Serial substitutions in a nanobody directed at a bacterial UPF0033 domain-containing protein

The target is a UPF0033 domain-containing protein from Bacteria, and the binder is a nanobody whose residues are numbered sequentially along the chain shown.

Target sequence: MASDSEVDVGEMGCGELIITLMRAMKPLKTGQVLKVRALDPGAFADIPAWCKMRGYELLAVPGKGNNDRYYIKKR

Starting nanobody, the first incumbent: QVQLQESGGGLVQAGGSLRLSCAASGITISDYYLAWYRQTPGKQRERIAIINWNGRTSYVDSVKGRFTISRDDAKNTMYLQMNSLIPEDTAVYYCNLLRLVDLELHEFWGRGTQVTVSS

Modelled complex:
């Protein structure tokens, strides 16, 4: 899946993860996509909840063949 | 009908150990991330451990090195090994299954099991 920007948050969890994602999304324009590499399994709960709260569109999450990638579209 | 049943809770002295189990029926846990939460009266439920499909785990700092989450997909059961228990670990412990359906979180919750750690 294509992306306009990419951030690798490694094993960050909880608040540090979300603050880093907020900073990465800030310079993006509506319709642009952020690719996130997040190794902490808690991101699987935290990123979708954050996207719902902020109104961002979640395009992809970890699944078969992808253990740590999220794709988030700024709306 | 999906049911999650926690067991293994109870009263234990500080320094002791407990192993919690969460048996699932009506659902196959292999499709889910699995987590343990705990809640004390008057506080919000807190996720303390989570494990993904491949066995990668993470923990909140207050339980790191003392608690171990694990999954046995063949037995459709997950576990929480709790060592070096302290009175602050006293809570109701809930098992949780989560996945995304149409990119929205879908969760199932157990009924909870009380863990009480005496000094």
């Amino acid at each position: 899946m294509a992306s306009d920007s990419e951030v690798d948050v490694g094993e960050m969890g909880c608040g540090e993860l979300i603050i880093t994602l907020m900073r990465a999304m800030k310079p993006l324009k509506t319709g642009q996509v952020l690719k996130v590499r997040a190794l902490d399994p808690g991101a699987f709960a935290d990123i979708p909840a954050w996207c719902k709260m902020r109104g961002y569109e979640l395009l992809a999450v970890p699944g078969k063949g992808n253990n740590d990638r999220y794709y988030i579209k700024k709306r | 009908q999906v049911q999650l049943q926690e067991s293994g809770g109870g009263l234990v002295q500080a320094g002791g150990s407990l192993r919690l189990s969460c048996a699932a029926s009506g659902i196959t846990i292999s499709d889910y991330y699995l987590a343990w939460y705990r809640q004390t009266p008057g506080k919000q439920r807190e996720r303390i451990a989570i494990i993904n499909w491949n066995g990668r785990t993470s923990y909140v700092d207050s339980v790191k090195g003392r608690f171990t989450i694990s999954r046995d997909d063949a037995k459709n059961t997950m576990y929480l090994q709790m060592n070096s228990l302290i009175p602050e670990d006293t809570a109701v412990y809930y098992c949780n299954l989560l996945r995304l359906v149409d990119l929205e979180l879908h969760e199932f919750w157990g009924r909870g099991t009380q863990v009480t750690v005496s000094s």

All structures and outcomes described here are computed by a structure prediction model, and none has been tested by experiment.

The first design carries a single substitution, S58L, in CDR2 of the nanobody. In the incumbent, Ser58 forms a hydrogen bond with Asp40 of the target. In essence, S58L is predicted to push binding sharply downward, and the incumbent is retained. The model no longer places the complex with confidence, so no contact can be assigned to Leu58. A likely reason is polarity: leucine cannot hydrogen bond through its side chain, and so leaves the charged Asp40 without its partner.

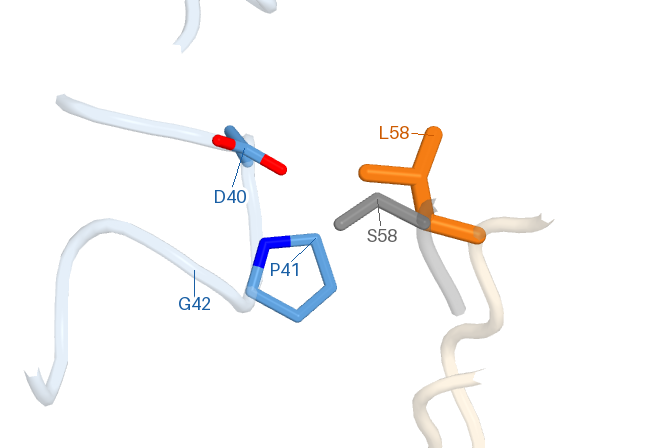
Close-up of S58L, with the old side chain in gray, the new one in orange and target residues Asp40, Pro41 and Gly42 in blue. Throughout, dashed lines are the polar contacts of just the one model drawn; the text follows the consensus of the predictions, so the two can differ.

The second design combines I50F in CDR2 with R99S in CDR3. Ile50 of the incumbent packs against Pro41 and Gly42 of the target, while Arg99 only grazes the target's Phe44. For binding to the target, the pair I50F and R99S is predicted to be strongly detrimental, and neither substitution is kept. The predicted pose is too uncertain to show what Phe50 or Ser99 would touch. The bulk of phenylalanine may be hard to fit where isoleucine sits against Pro41 and Gly42, but the two changes are not separated here.

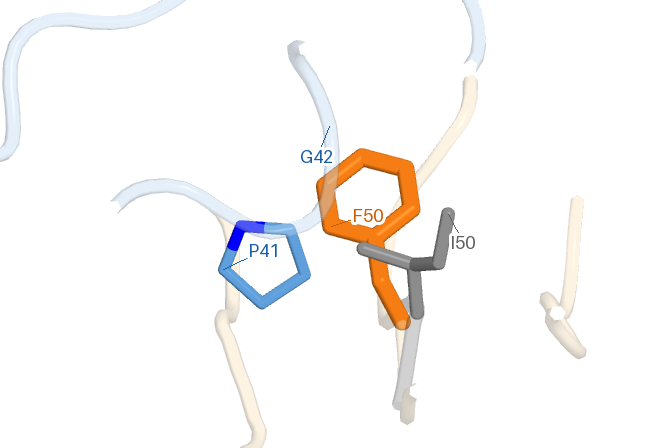
Close-up of I50F beside target residues Pro41 and Gly42.

The third design pairs R56L in CDR2 with L105W in CDR3. In the incumbent, the side chain of Arg56 hydrogen bonds to the backbone of the target's Leu39 and packs on Leu39 and Pro41, and Leu105 packs on Pro48. Predicted affinity after R56L and L105W stands level with that of the incumbent, which therefore stays in place. Leu56 keeps only the Pro41 contact, whereas Trp105 reaches both Phe44 and Pro48. Elsewhere, Trp53 gives up Phe44, and Leu100 gives up Phe44 and Pro48. The large aromatic surface of Trp105 probably offsets some of what is lost, although the pair cannot show how much each change contributes.

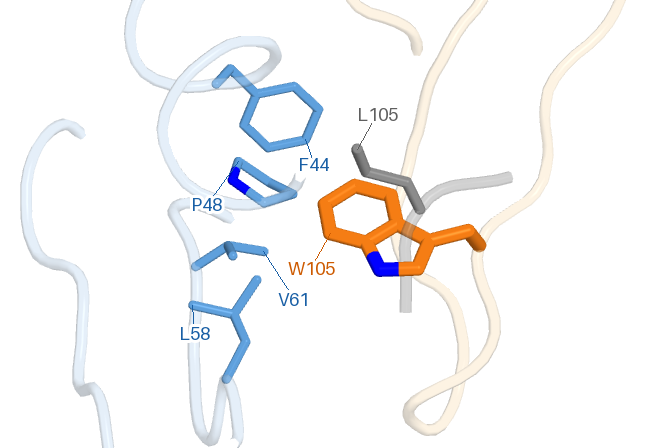
Close-up of L105W, with the old binder laid onto the new pose, near target residues Phe44, Pro48, Leu58 and Val61.

The fourth design joins Y33L in CDR1 to I50D in CDR2. Tyr33 of the incumbent packs on Pro41 and Phe44 of the target, and Ile50 lies against Pro41 and Gly42. In essence, Y33L with I50D is predicted to push binding far downward, and the incumbent is unchanged. The model finds no reliable arrangement of the two chains, so the new side chains have no contacts to report. Placing a negatively charged aspartate against a proline is a plausible cause, but the loss of the Tyr33 ring may matter as well.

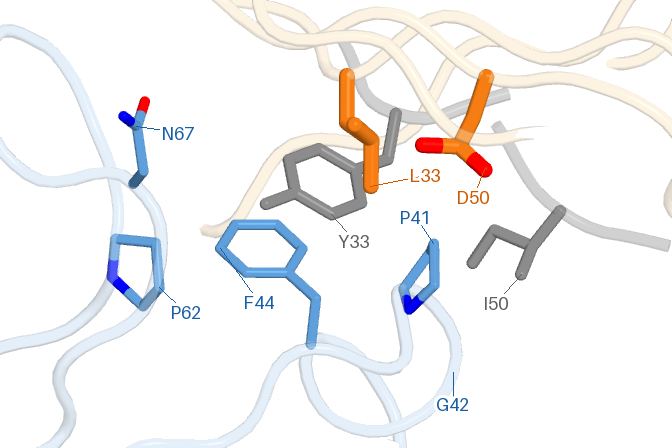
Close-up of Y33L and I50D with target residues Pro41, Gly42, Phe44, Pro62 and Asn67.

The fifth design tests position 50 in CDR2 alone, through I50T. Ile50 makes the same nonpolar contacts with the target's Pro41 and Gly42 as before. For binding to the target, I50T is predicted to be strongly detrimental, and the incumbent carries on. Once more the predicted complex is not well defined, and Thr50 cannot be assigned a partner. Threonine is close to isoleucine in shape but smaller and more polar, which suggests that this position depends on a fully nonpolar side chain.

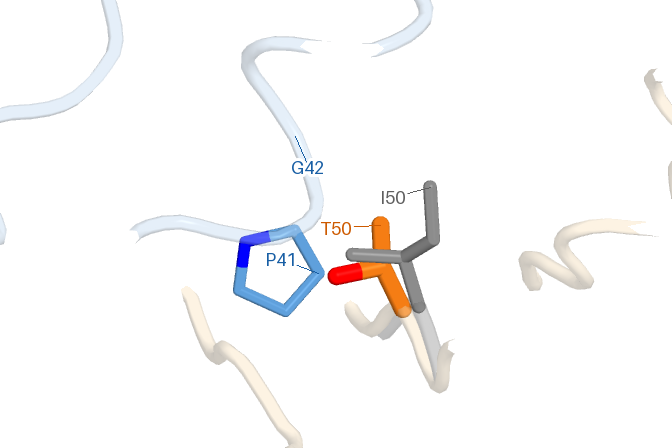
Close-up of I50T beside target residues Pro41 and Gly42.

The sixth design combines R56Q in CDR2 with L103Y in CDR3. Arg56 bonds to the backbone of the target's Leu39 and packs on Leu39 and Pro41, while Leu103 packs on Leu59 and Val61. Predicted affinity after R56Q and L103Y stands level with that of the incumbent, so neither is adopted. Gln56 makes only marginal contact with Pro41, and Tyr103 shifts to Leu58 and Leu59. Tyrosine brings a large, partly nonpolar ring to this leucine-rich patch, which may compensate for the weaker contacts at position 56.

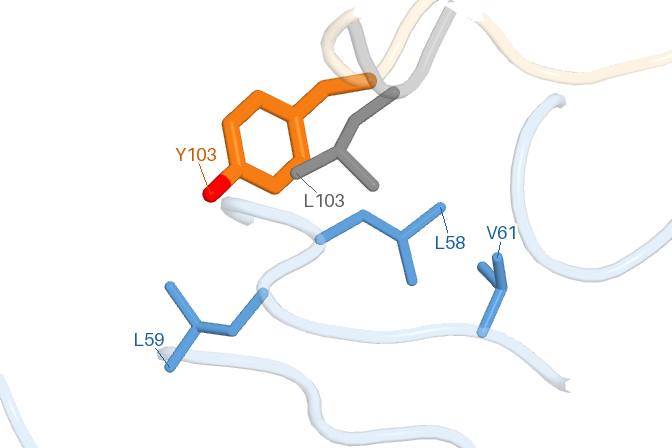
Close-up of L103Y near target residues Leu58, Leu59 and Val61.

The seventh design returns to position 103 in CDR3 with L103G alone. Leu103 of the incumbent rests on the target's Leu59 and Val61. In essence, L103G is predicted to push binding downward, and the incumbent is kept. Gly103 holds no lasting contact with the target. The simplest inference is one of size: glycine has no side chain with which to cover the nonpolar surface that leucine covers.

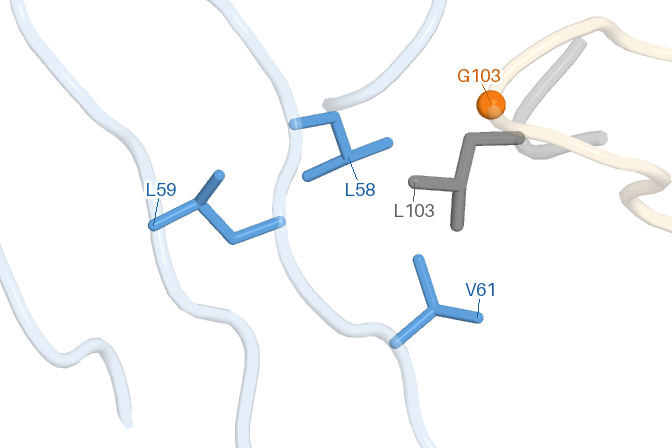
Close-up of L103G near target residues Leu58, Leu59 and Val61.

The eighth design carries Y33M in CDR1 and S58N in CDR2. Tyr33 packs on Pro41 and Phe44 of the target, and Ser58 hydrogen bonds to Asp40. For binding to the target, Y33M together with S58N is predicted to be strongly detrimental, and both are set aside. With the chains not confidently docked, the contacts of Met33 and Asn58 are unknown. Asparagine can still hydrogen bond but is larger than serine, and methionine lacks an aromatic ring; either difference could contribute, and this design cannot tell them apart.

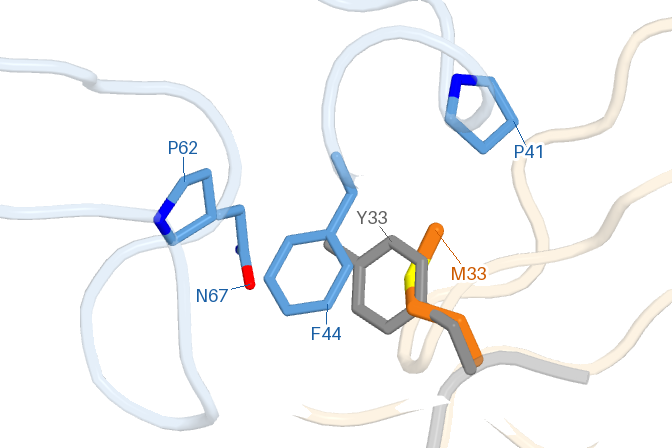
Close-up of Y33M with target residues Pro41, Phe44, Pro62 and Asn67.

The ninth design makes one substitution in CDR3, L100Y. Leu100 of the incumbent packs on three target residues, Phe44, Pro48 and Val61. Predicted affinity after L100Y stands above that of the incumbent, so Tyr100 is carried forward and this design becomes the new incumbent. Tyr100 packs on the same three residues. Nearby, Leu103 gains a contact with Ala60, while Leu105 loses its contact with Pro48. The aromatic ring probably offers Phe44 and its neighbors a broader surface than leucine does.

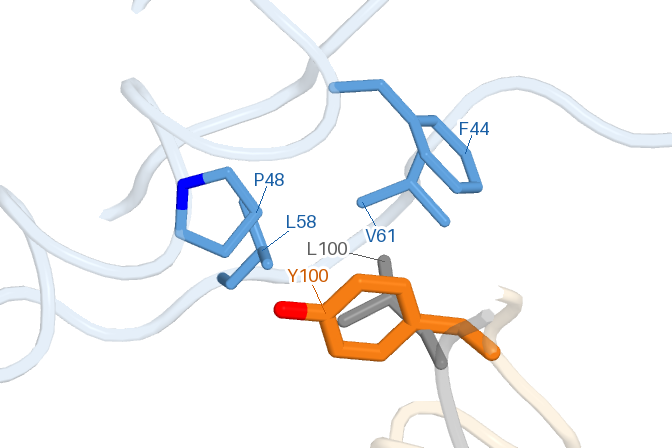
Close-up of L100Y with target residues Phe44, Pro48, Leu58 and Val61.

The tenth design, built on the Tyr100 incumbent, changes CDR1 through Y33I alone. Tyr33 packs on the target's Pro41 and Phe44. In essence, Y33I is predicted to push binding downward, and the incumbent stands. Ile33 keeps Phe44 but loses Pro41, and the hydrogen bond between Asn54 of the nanobody and Asn67 of the target disappears. Isoleucine is smaller than tyrosine and not aromatic, so it likely covers less of the target here.

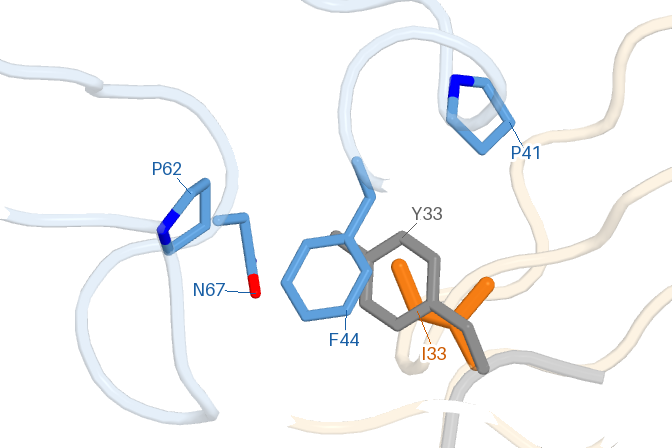
Close-up of Y33I with target residues Pro41, Phe44, Pro62 and Asn67.

The eleventh design pairs W53R in CDR2 with R99E in CDR3. Trp53 packs on Phe44, Pro62 and Gly63 of the target, and Arg99 lies only at the margin of Phe44. For binding to the target, W53R with R99E is predicted to be beneficial; both are carried forward, giving an incumbent with Arg53, Glu99 and Tyr100. Arg53 makes only slight contact with the residues that Trp53 covered, and Glu99 touches Phe44 as lightly as Arg99 did. Asn52 now packs on Pro41, while Ser58 no longer does. These contacts do not account for the gain, and the credit cannot be divided between the two substitutions.

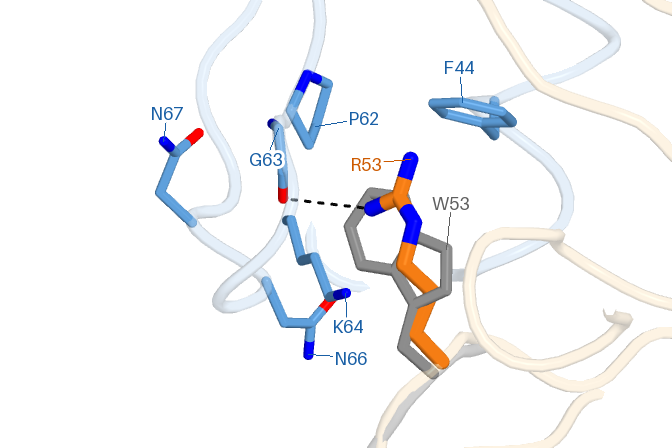
Close-up of W53R with target residues Phe44, Pro62, Gly63, Lys64, Asn66 and Asn67.

The twelfth design combines Y33M in CDR1 with N52S in CDR2. In the new incumbent, Tyr33 packs on Pro41 and Phe44 of the target, and Asn52 packs on Pro41. Predicted affinity after Y33M and N52S stands far below that of the incumbent, which remains. Met33 holds both of the tyrosine's contacts, but Ser52 scarcely reaches Pro41. Arg56 gains a hydrogen bond to the backbone of Leu39, and Ser58 gains packing on Pro41. The shorter serine may weaken the hold on Pro41, yet the contacts alone do not explain so large a drop.

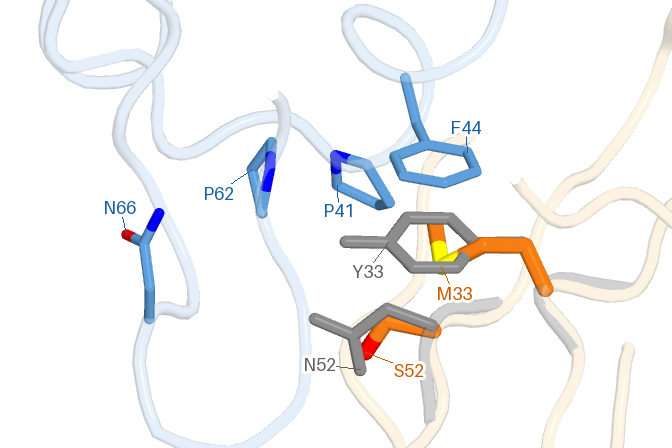
Close-up of Y33M and N52S with target residues Pro41, Phe44, Pro62 and Asn66.

The thirteenth design revisits CDR3 with Y100D. Tyr100 of the incumbent packs on the target's Phe44, Pro48 and Val61. In essence, Y100D is predicted to push binding far downward, and Tyr100 is retained. Asp100 keeps only Val61, although Leu105 regains its contact with Pro48. A small, negatively charged side chain is poorly suited to a nonpolar surface, which probably accounts for the loss.

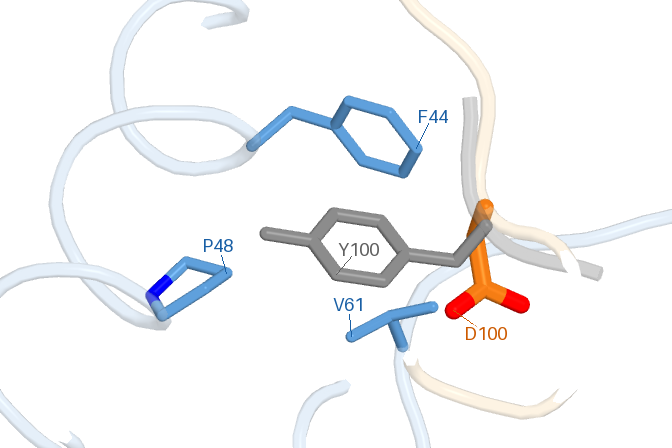
Close-up of Y100D with target residues Phe44, Pro48 and Val61.

The fourteenth design replaces an acidic residue in CDR1 through D31Y. Asp31 of the incumbent forms a salt bridge with Lys64 of the target. For binding to the target, D31Y is predicted to be neutral, and the incumbent is not replaced. Tyr31 settles on no target residue and the salt bridge is gone. The inference is that this ion pair adds little to the predicted binding, perhaps because charged groups also interact well with water.

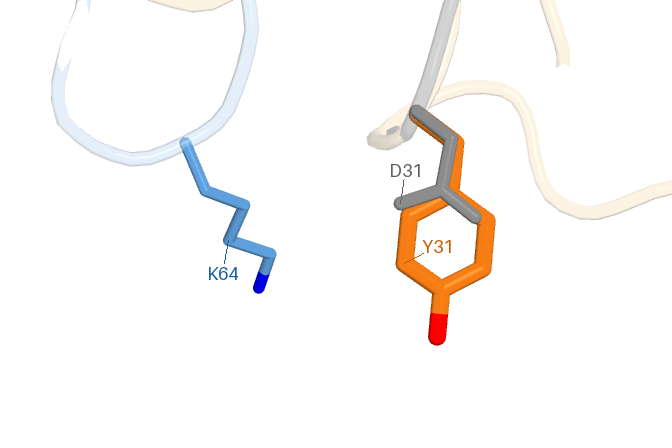
Close-up of D31Y with target residue Lys64.

The fifteenth design joins Y33L in CDR1 to T57F in CDR2. Tyr33 packs on the target's Pro41 and Phe44, and Thr57 makes only faint contact with Pro41. Predicted affinity after Y33L and T57F stands far below that of the incumbent, which is kept. Leu33 retains Phe44 but not Pro41, and Phe57 touches Pro41 no more firmly than threonine did. The smaller, nonaromatic leucine may be part of the cause, though an effect of the bulky Phe57 cannot be excluded.

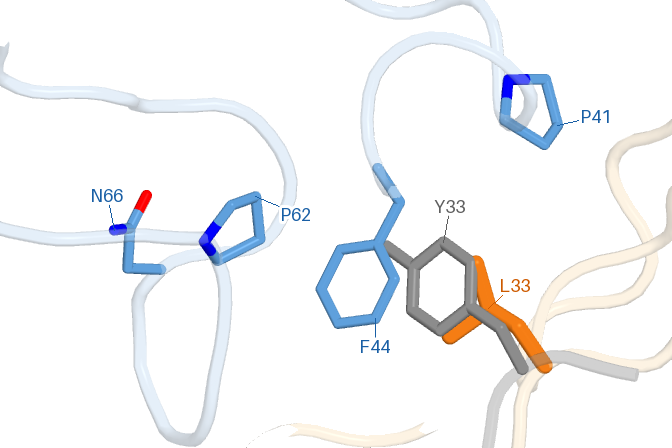
Close-up of Y33L with target residues Pro41, Phe44, Pro62 and Asn66.

The sixteenth design combines Y33I in CDR1 with S58G in CDR2. Tyr33 packs on Pro41 and Phe44 of the target, and Ser58 hydrogen bonds to Asp40. In essence, Y33I with S58G is predicted to push binding far downward, and the incumbent persists. Ile33 again keeps only Phe44, while Gly58 lies loosely near Asp40 and Pro41. Y33I alone costs less in the earlier background, so the loss of the serine side chain and its hydrogen bond may add to the damage, though the two backgrounds differ.

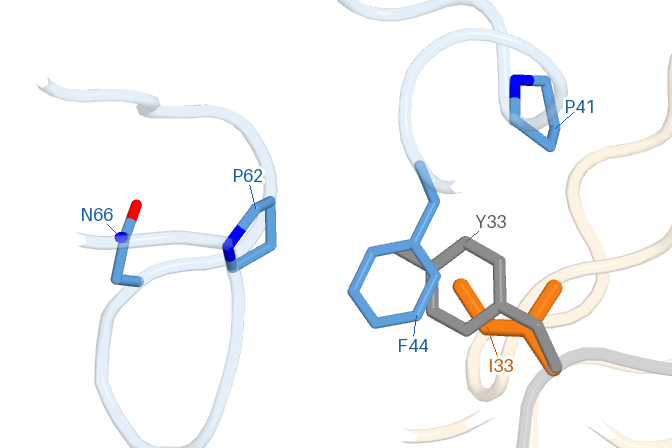
Close-up of Y33I with target residues Pro41, Phe44, Pro62 and Asn66.

The seventeenth design isolates position 52 in CDR2 with N52L. Asn52 packs on the target's Pro41. For binding to the target, N52L is predicted to be strongly detrimental, and Asn52 stays. Leu52 still packs on Pro41, and there are gains: Arg47 reaches Ala45, Arg56 bonds to the backbone of Leu39, and Ser58 packs on Pro41. Against these, Tyr33 loses Pro41, and Arg56 loses both its salt bridge with Glu11 and its packing on Leu39. The exchange of a polar side chain for a nonpolar one may disturb these neighbors, but the contacts give only a partial explanation.

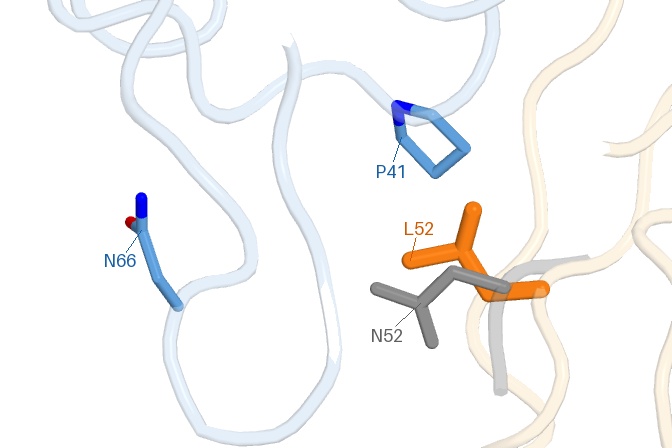
Close-up of N52L with target residues Pro41 and Asn66.

The eighteenth design carries Y33F in CDR1 and Y100V in CDR3. Tyr33 packs on Pro41 and Phe44 of the target, and Tyr100 packs on Phe44, Pro48 and Val61. Predicted affinity after Y33F and Y100V stands far below that of the incumbent, and both tyrosines are retained. Phe33 preserves its two contacts, but Val100 loses Pro48; in addition, Leu98 loses Ala45 and Leu103 loses Ala60. The small valine probably fills less of the space that Tyr100 occupies, although a contribution from Y33F remains possible.

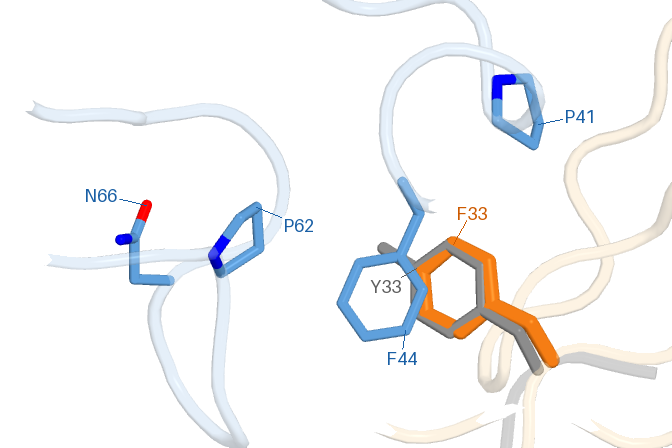
Close-up of Y33F with target residues Pro41, Phe44, Pro62 and Asn66.

The nineteenth design is a single substitution in CDR2, S58D. Ser58 of the incumbent hydrogen bonds to Asp40 of the target. In essence, S58D is predicted to push binding downward, and the incumbent is again unchanged. Asp58 packs directly on Asp40, which places two negative charges close together. Their repulsion is the likely reason for the loss.

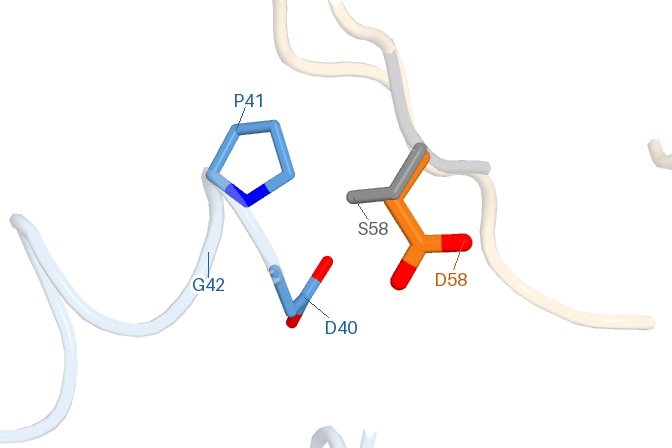
Close-up of S58D with target residues Asp40, Pro41 and Gly42.

This is the last design, and the overall best is the incumbent from the eleventh, which differs from the starting nanobody by L100Y, W53R and R99E. Its predicted binding is far better than that of the start, and its interface is modelled with confidence.

Final nanobody: QVQLQESGGGLVQAGGSLRLSCAASGITISDYYLAWYRQTPGKQRERIAIINRNGRTSYVDSVKGRFTISRDDAKNTMYLQMNSLIPEDTAVYYCNLLEYVDLELHEFWGRGTQVTVSS

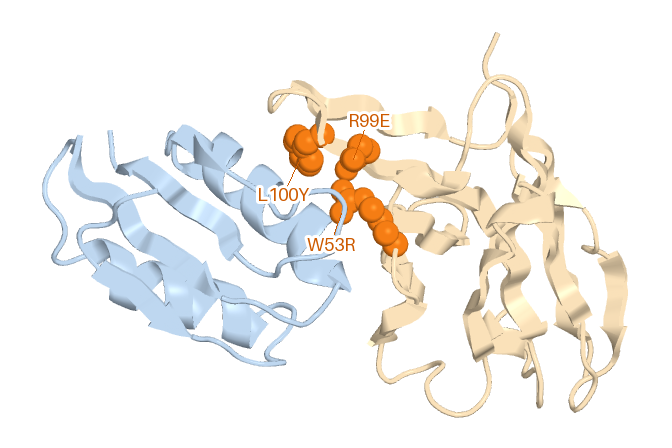
The whole final complex, with the target in pale blue, the binder in pale orange and the side chains that differ from the start as orange spheres.

Taken together, the predictions favor a binder that covers the target's nonpolar surface, centered on Pro41 and Phe44 and extending to Pro48 and the Leu59 to Val61 strand, while meeting Asp40 with a small polar group. At position 100, they favor a large aromatic side chain: tyrosine improves on leucine, aspartate is much worse, and valine falls in a design that also alters Tyr33. Position 33 favors tyrosine. Isoleucine alone is worse, and leucine, methionine and phenylalanine all appear in losing designs, but always with a second change. Position 50 favors isoleucine, since even threonine alone is costly; phenylalanine and aspartate also fare badly there, but only in pairs.

Position 58 favors serine. Leucine and aspartate each lose on their own, so a nonpolar or negatively charged side chain facing Asp40 is best avoided; asparagine and glycine are tested only in combinations. Position 52 favors asparagine over leucine, with the evidence against serine confounded by Y33M. Position 103 needs a side chain with some bulk, as glycine is worse, while tyrosine is tolerated alongside R56Q.

Other positions appear more permissive. The salt bridge from Asp31 to Lys64 can be lost without predicted cost, and Arg56 can become leucine or glutamine when a CDR3 residue changes with it, which leaves open whether the partner compensates. Arginine at position 53 and glutamate at position 99 are favored as a pair, for reasons the contacts do not reveal. The count of contacts is therefore an incomplete guide: some designs keep or gain contacts and still fall, and this pair rises while giving some up.